# Nanobody design against HypA/HybF

The target was the hydrogenase nickel incorporation protein HypA/HybF from Bacillales.

Target sequence: MHEVSLIYEVLVHVEQASRQEGMDKVTTIKLTIGNQMMVMPEALQFAFDTLRKEPAAEAELKWEIVEGNDFYIDYIEGEEASD

Starting nanobody, numbered sequentially along the chain: QVQLQESGGGLVQAGGSLRLSCAASGSISSSDFLGWYRQAPGKQREFVAISSDGGTASAGSVKGRFTISRDNAKNTVYLQMNSLEPEDTAVYYCNVFRNFVDYWGQGTQVTVSA

Modelled complex:
């Protein structure tokens, strides 16, 4: 399942980025998705909801569709670890 | 390793209903993603519905008409198709995603006549 594989990769990168940025909790993940990637939004959202875990267990997934075959994380938002 | 066998396809008039079944040769795990895809002549294979342990989702084009379900005791996945339209004519494929591997059935033909 294409969307499930993509979400696994997204979550790995989000975990790595959250550690690098000192985030305890990721609140938003924004993707850019090429329309030639053949990604079905309903399947993508379902995979995310099923697989998400800490630090992104409560994160909102958002995306923008663009022309082409790109797929990447635009940004993440989160809460910093306690000082 | 999972082997999948679809059944229940056939010829039906528009407005009719069919129920597709997909028998798996081994136990279906709670960590598996189960799905139905379809491919019409001259088109790319497209997503129809997906199920996991906690729920289901479906493509917008079939929402409210098609329902995926599972019977874990029988290792079987179902697709209930209601209010069929000629545009639903396709070969329907059962899918299991496990440990980064997709397993596919051979497909079952659904033909919806006007």
């Amino acid at each position: 399942m294409h969307e499930v594989s993509l979400i696994y990769e997204v979550l790995v990168h989000v975990e790595q980025a959250s550690r690098q940025e000192g985030m305890d909790k990721v609140t938003t993940i924004k993707l850019t998705i090429g329309n030639q990637m053949m990604v079905m939004p309903e399947a993508l959202q379902f995979a995310f909801d099923t697989l998400r875990k800490e630090p992104a267990a409560e994160a909102e997934l958002k995306w923008e569709i663009v022309e082409g075959n790109d797929f990447y994380i635009d940004y993440i938002e989160g809460e910093e670890a306690s000082d | 390793q999972v082997q999948l066998q679809e059944s229940g396809g056939g010829l039906v008039q528009a407005g009719g209903s069919l129920r597709l079944s997909c028998a798996a040769s081994g136990s279906i795990s709670s960590s598996d993603f189960l799905g139905w895809y379809r491919q019409a002549p001259g088109k790319q294979r497209e997503f129809v519905a997906i199920s996991s342990d906690g729920g289901t989702a479906s493509a917008g084009s079939v929402k409210g008409r098609f329902t995926i379900s599972r019977d874990n005791a029988k290792n079987t996945v179902y697709l209930q198709m209601n209010s069929l339209e000629p545009e639903d004519t396709a070969v329907y494929y059962c899918n299991v995603f496990r440990n980064f591997v997709d397993y596919w059935g051979q497909g079952t033909q659904v033909t919806v006549s006007a």

All structures and effects described here are predictions from a structural model, plausible but not verified by experiment.

## CDR3 and the target's N-terminus

The first mutant changed the nanobody's asparagine 95 to tyrosine, in CDR3, and was superior to the starting design by the score. Asn95 had only grazed the target's Met1, whereas the tyrosine ring packed against the target's Val4. The surrounding interface shifted too. The nanobody's Tyr37, Ile50 and Phe97 stopped packing on Met1, Tyr37 formed a hydrogen bond to the target's Glu3, and the nanobody's Phe33 and Glu46 reached the target's Ala47 and Met40, respectively. The larger side chain may have helped the target's N-terminus settle differently. This mutant became the incumbent, the design on which further mutations were made and against which they were judged.

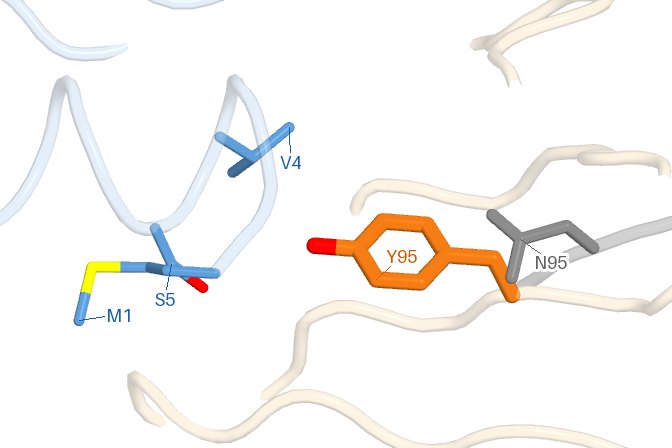
Asparagine 95 to tyrosine, with the old side chain in gray, the new one in orange and the target's Met1, Val4 and Ser5 in blue. Dashes in these pictures mark polar contacts in a single prediction; only those that persist from model to model count as bonds in the text.

Mutating aspartate 102 to glycine, also in CDR3, made predicted binding much weaker. In the incumbent, Asp102 hydrogen-bonded to the target's Ser5, and without it the model could not place the nanobody reliably. A carboxylate is generally well suited to the start of a helix, where Ser5 sits, so the mutation probably removed a polar anchor. Glycine may also have loosened the loop.

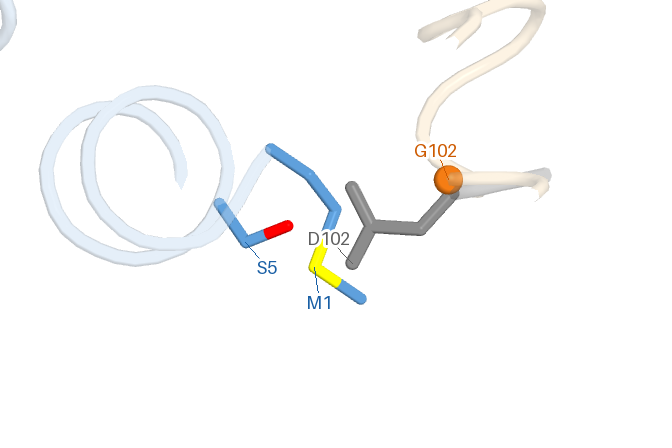
Aspartate 102 to glycine, shown with the target's Met1 and Ser5.

## CDR1, CDR2 and the helix around target Phe46

With isoleucine 50 to threonine, in CDR2, the nanobody was far inferior by the score. Ile50 had packed against the target's Phe46, and the mutant had no dependable docking position. Threonine is branched like isoleucine but is shorter and carries a hydroxyl, so it probably offered too little nonpolar surface to the aromatic ring.

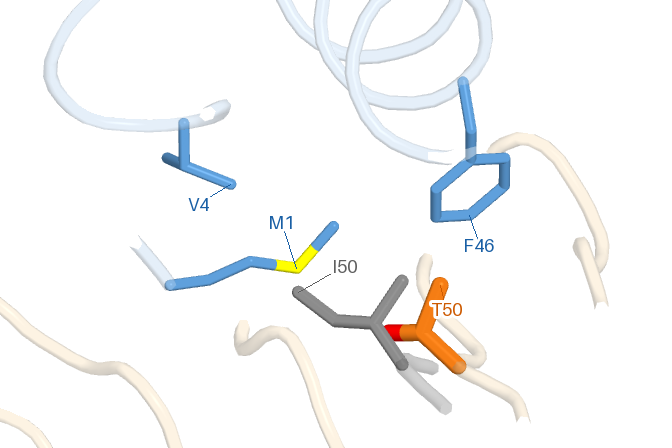
Isoleucine 50 to threonine, shown with the target's Met1, Val4 and Phe46.

The next mutant combined phenylalanine 33 to tyrosine in CDR1 with threonine 56 to methionine and alanine 57 to methionine in CDR2. Predicted binding was much weaker. Phe33 had occupied a largely hydrophobic patch formed by the target's Val4, Phe46, Ala47, Thr50 and Leu51, while Ala57 rested on Phe46 and Thr56 only brushed it. The mutant's placement was too uncertain to show new contacts. A buried hydroxyl or crowding by the methionines could have been responsible, but the three mutations could not be separated.

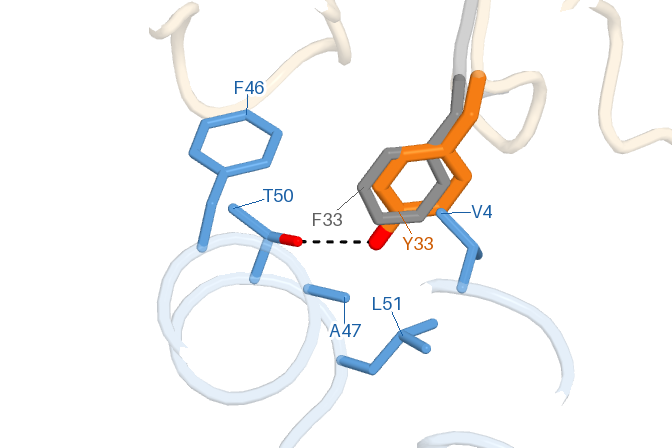
Phenylalanine 33 to tyrosine, shown with the target's Val4, Phe46, Ala47, Thr50 and Leu51.

Phenylalanine 33 to aspartate, made alone, was also far inferior by the score. The model found no convincing arrangement for the complex. The mutation removed the ring that had bridged the target's Val4 and its Phe46 helix and put a short, charged group in its place. Burying a carboxylate without a partner is costly, which probably made aspartate a poor match for this patch.

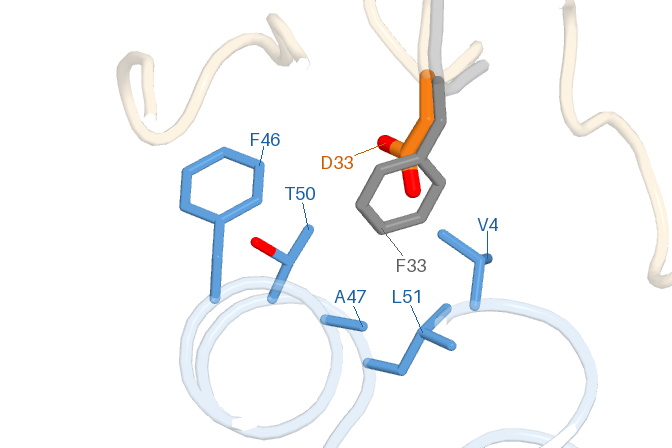
Phenylalanine 33 to aspartate, with the mutant laid onto the earlier design's pose beside the target's Val4, Phe46, Ala47, Thr50 and Leu51.

## CDR3 beside target Tyr8

Changing phenylalanine 100 to glycine in CDR3 gave stronger predicted binding. Phe100 had packed against the target's Tyr8, and glycine kept only a marginal contact there, so the contacts did not explain the gain. Glycine may have eased a turn in the loop or relieved an awkward fit of the ring. The mutant became the incumbent, carrying Tyr95 and Gly100.

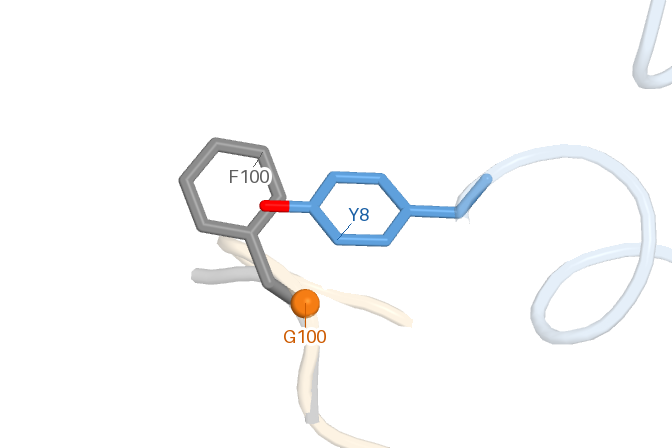
Phenylalanine 100 to glycine, shown with the target's Tyr8.

## Side-chain size along target Phe46 and Thr50

Serine 52 to phenylalanine, in CDR2, left the design far inferior by the score. Ser52 had lain against the target's Phe46, and the new ring touched both Phe46 and the target's Thr50. The added contact did not account for the drop. One possibility is that the position had room only for a small residue, and that the ring disturbed the fit of its neighbours.

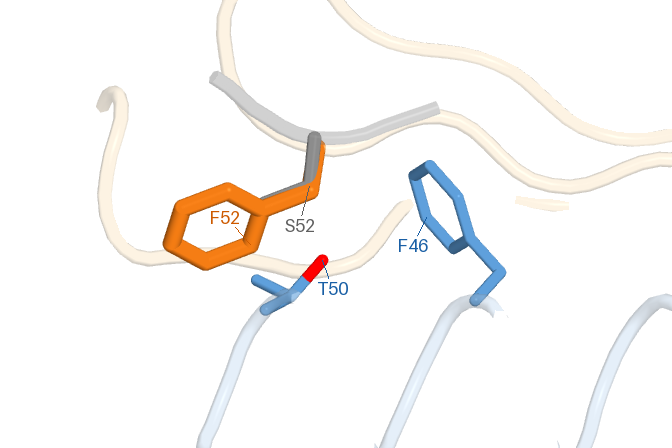
Serine 52 to phenylalanine, shown with the target's Phe46 and Thr50.

Three mutations were then made together: phenylalanine 33 to tyrosine, isoleucine 50 to tryptophan and alanine 57 to isoleucine. Predicted binding fell sharply. All three original residues had packed on the target's Phe46, and the mutant could not be docked with confidence. Each replacement was larger, which suggested overcrowding around that ring. Tyr33 had now appeared in two much weaker mutants, but never alone, so its own effect remained unknown.

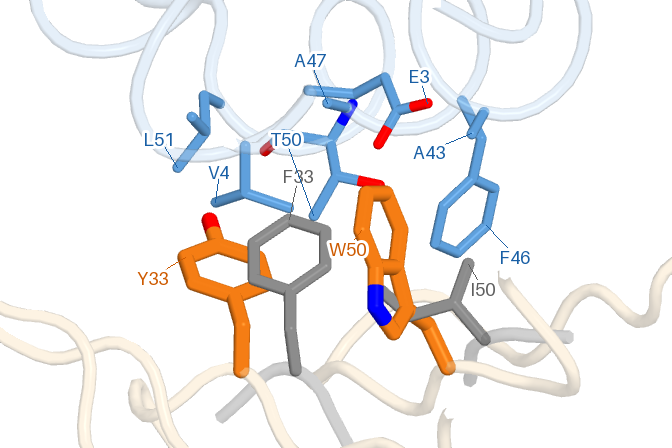
Phenylalanine 33 to tyrosine and isoleucine 50 to tryptophan, shown with target residues including Val4, Ala43, Phe46 and Leu51.

## CDR3 on the target's first helix

The mutant with phenylalanine 97 to leucine was far inferior by the score. Phe97 had spread across the target's Val4, Ser5 and Tyr8, and with leucine the model no longer settled on a credible complex. Since leucine is also hydrophobic, the position probably needed the reach and flat face of an aromatic ring to cover this stretch of helix.

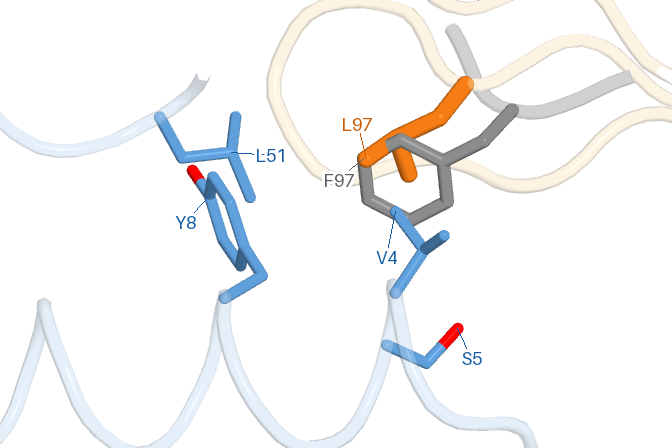
Phenylalanine 97 to leucine, shown with the target's Val4, Ser5, Tyr8 and Leu51.

Predicted binding was weaker for tyrosine 95 to phenylalanine, though the loss was more moderate. In this incumbent, Tyr95 made only light contact with the target's Val4 and Ser5. Phenylalanine packed on the target's His2 and Val4, and the nanobody's Asp102 gained packing and a hydrogen bond with His2. Farther away, the backbone of the nanobody's Gly60 lost its hydrogen bond to the target's Glu42. The comparison favored keeping the hydroxyl, although these mixed contact changes did not clearly show why.

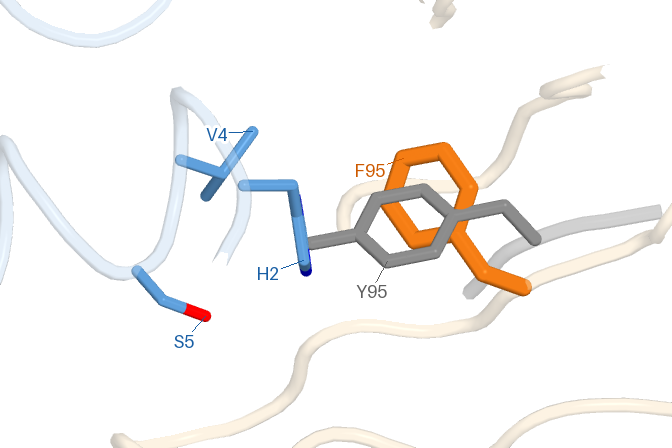
Tyrosine 95 to phenylalanine, shown with the target's His2, Val4 and Ser5.

At the same position, tyrosine 95 to aspartate was far inferior by the score. Asp95 packed on the target's Met1 and hydrogen-bonded to its backbone. The nanobody's Tyr37, Ile50 and Asp102 also returned to Met1, much as in the starting design, while its Glu46 lost the target's Met40 and its Trp104 lost the target's His2. Both short polar residues tried here, asparagine and aspartate, thus went with an arrangement centred on Met1 that the model appeared to favor less.

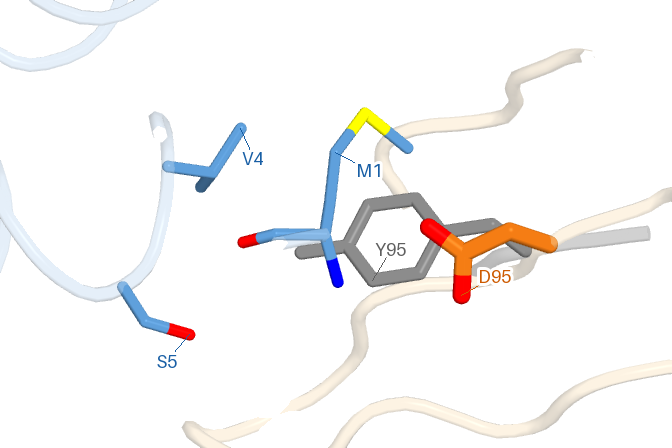
Tyrosine 95 to aspartate, shown with the target's Met1, Val4 and Ser5.

## The CDR2 turn and its neighbours

Mutating glycine 54 to serine left predicted binding about the same. Gly54 had been at the fringe of the target's Phe46. Serine packed against the target's Thr50 and hydrogen-bonded to it, and the nanobody's Ser52 gained a hydrogen bond to Thr50 as well. Such bonds at the edge of an interface may do little more than replace bonds to water. The incumbent kept Gly54.

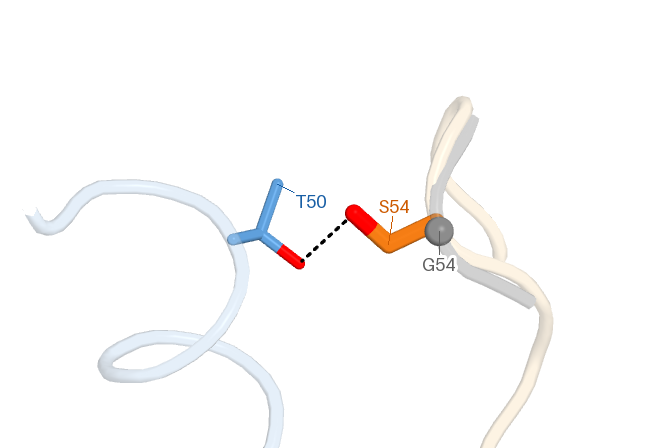
Glycine 54 to serine, shown with the target's Thr50.

Another mutant joined glycine 55 to threonine and alanine 57 to lysine in CDR2 with glycine 100 to aspartate in CDR3. By the score it was far inferior. Thr55, like the glycine before it, hardly met the target's Phe46. Lys57 kept the Phe46 contact and reached the target's Glu42, while Asp100 packed on the target's Tyr8 and hydrogen-bonded to it. These apparently useful contacts did not explain the loss. Replacing two glycines may have strained the loops, but no single mutation could be blamed.

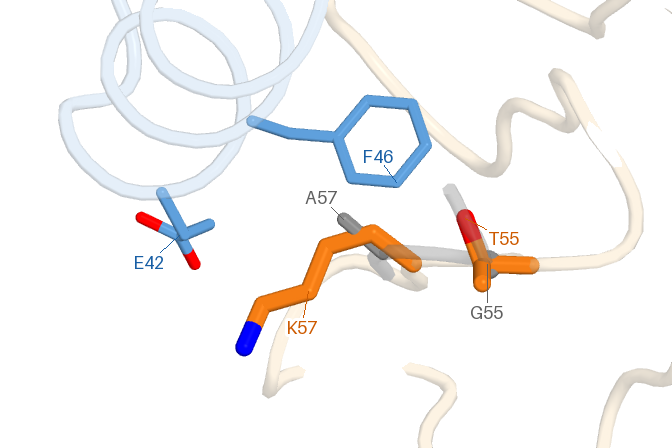
Alanine 57 to lysine and glycine 55 to threonine, shown with the target's Glu42 and Phe46.

Phenylalanine 33 to leucine, isoleucine 50 to leucine and glycine 55 to arginine were introduced together, and predicted binding was stronger. Leu33 gave up the target's Phe46 but retained Val4, Ala47, Thr50 and Leu51. Leu50 kept Phe46 and added the target's Ala43. Arg55 lay against Phe46, which glycine had only skimmed, and hydrogen-bonded to Thr50. Arginine suits such a site because its long stem can cover a ring while its tip reaches a polar group.

Elsewhere, the nanobody's Tyr95 gained a hydrogen bond to the target's His2, its Phe97 exchanged the target's Ser5 for Leu51, and its Gly60 lost the backbone bond to Glu42. The gain may have come from sharing out the hydrophobic surface more comfortably, but it could be credited only to the set. All three mutations joined Tyr95 and Gly100 in the new incumbent.

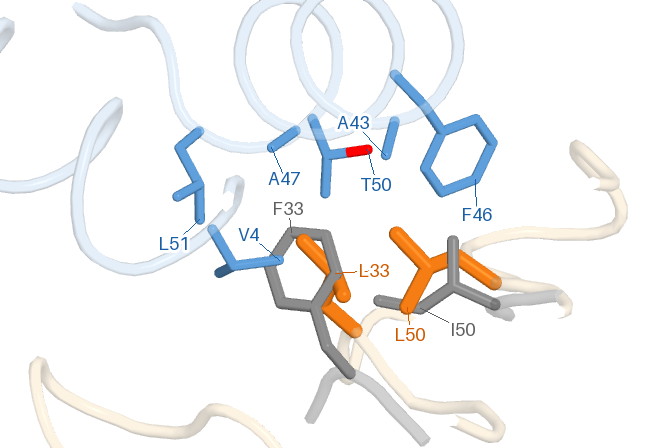
Phenylalanine 33 to leucine and isoleucine 50 to leucine, shown with the target's Val4, Ala43, Phe46, Ala47, Thr50 and Leu51.

Alanine 57 to serine was essentially level with the incumbent by the score. Both residues packed on the target's Phe46, so the position seemed to tolerate a hydroxyl on a side chain that stayed small. Ala57 was retained.

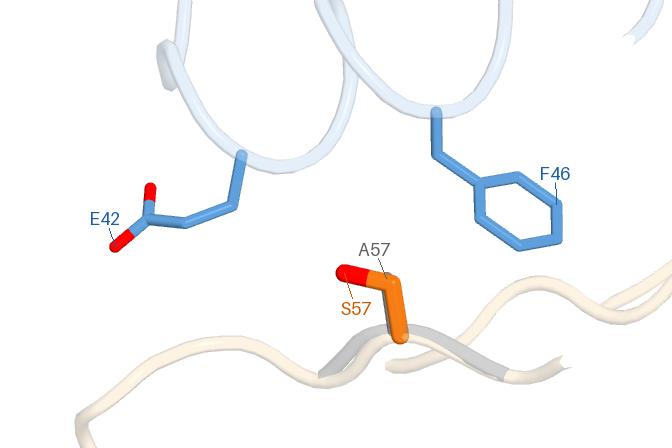
Alanine 57 to serine, shown with the target's Glu42 and Phe46.

Predicted binding also changed little with threonine 56 to serine. Neither residue did more than brush the target's Phe46, although the nanobody's Leu50 picked up a contact with the target's Val4. The methyl group of Thr56 probably contributed little, and the mutation was not carried forward.

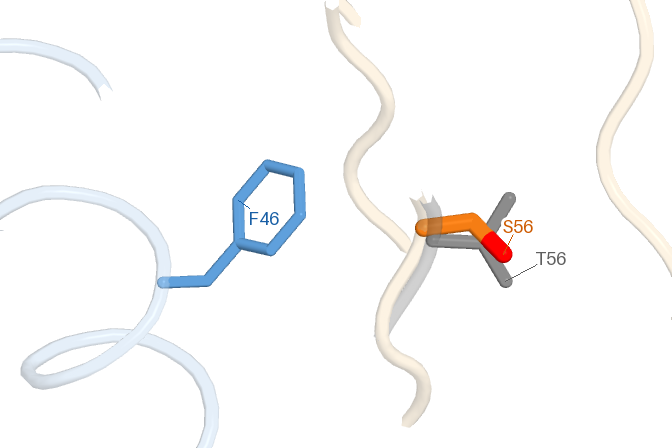
Threonine 56 to serine, shown with the target's Phe46.

## Around target His2 and Val4

Aspartate 102 to histidine produced much weaker predicted binding. In this incumbent, Asp102 hydrogen-bonded to both His2 and Ser5 of the target. Histidine kept a bond to Ser5 and packed on Val4 and Ser5, but lost the bond to His2. Taken with the glycine mutant, this suggested that the site needed a compact, negatively charged group, and that a bond to Ser5 was not enough.

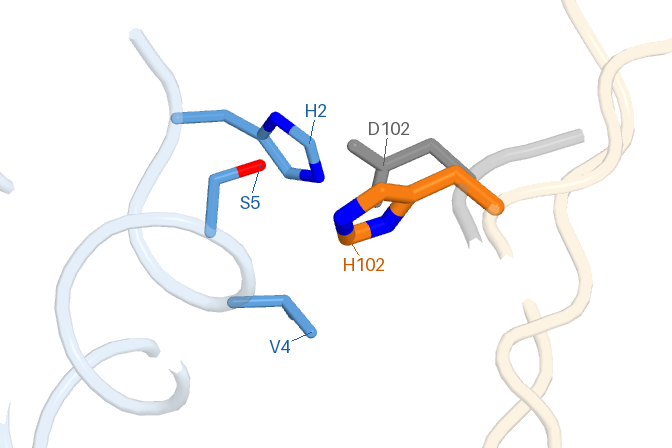
Aspartate 102 to histidine, shown with the target's His2, Val4 and Ser5.

Leucine 33 to phenylalanine, arginine 55 to glycine and tyrosine 95 to asparagine together restored three starting residues. The mutant was far inferior by the score. Phe33 regained the target's Phe46, but Gly55 lost the packing on that ring and the hydrogen bond to Thr50. Asn95 barely reached the target's His2, where tyrosine had hydrogen-bonded, and no longer packed on Val4. The nanobody's Phe97 moved from Leu51 back to Ser5, and its Leu50 touched Val4. The three reversions mattered as a group, and the remaining Leu50 and Gly100 did not make up for them.

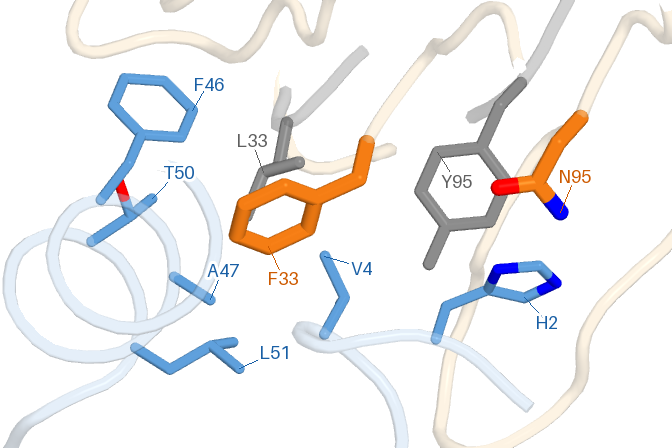
Leucine 33 to phenylalanine and tyrosine 95 to asparagine, shown with the target's His2, Val4, Phe46, Ala47, Thr50 and Leu51.

## The complex as a whole

The best design carried Leu33, Leu50, Arg55, Tyr95 and Gly100. It was far superior to the starting nanobody by the score, and its interface was predicted with confidence.

Its sequence: QVQLQESGGGLVQAGGSLRLSCAASGSISSSDLLGWYRQAPGKQREFVALSSDGRTASAGSVKGRFTISRDNAKNTVYLQMNSLEPEDTAVYYCYVFRNGVDYWGQGTQVTVSA

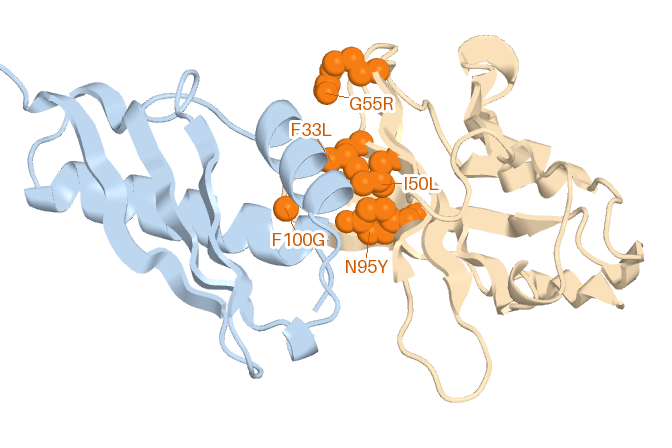
The whole final complex, with the target in pale blue, the nanobody in pale orange and the side chains that differ from the start as orange spheres.

## What the predictions favored for this target

The predictions favored close hydrophobic cover of the target's Val4, Ala43, Phe46, Ala47 and Leu51. In the nanobody, this came from leucines at 33 and 50, supported as a set with Arg55 across the target's Phe46 and Thr50, and from an aromatic ring at 97 against Val4, Tyr8 and Leu51. Small residues suited positions 52 and 57 beside Phe46, and glycine was preferred to phenylalanine at 100.

At the target's N-terminus, the model favored tyrosine at 95 and aspartate at 102, which hydrogen-bonded to His2, with Asp102 also holding Ser5. The framework completed the interface: the nanobody's Tyr37 and Trp104 lay on His2, Tyr37 bonded to Glu3, and Gln44, Glu46 and Phe47 covered the target's Met38 and Met40.

The predictions argued against aspartate at 33 or 95, threonine at 50, a bulky ring at 52, leucine at 97, glycine or histidine at 102, and several enlargements at once around the target's Phe46. Extra contacts alone were a poor guide, since several mutants gained them while predicted binding stayed level or weakened.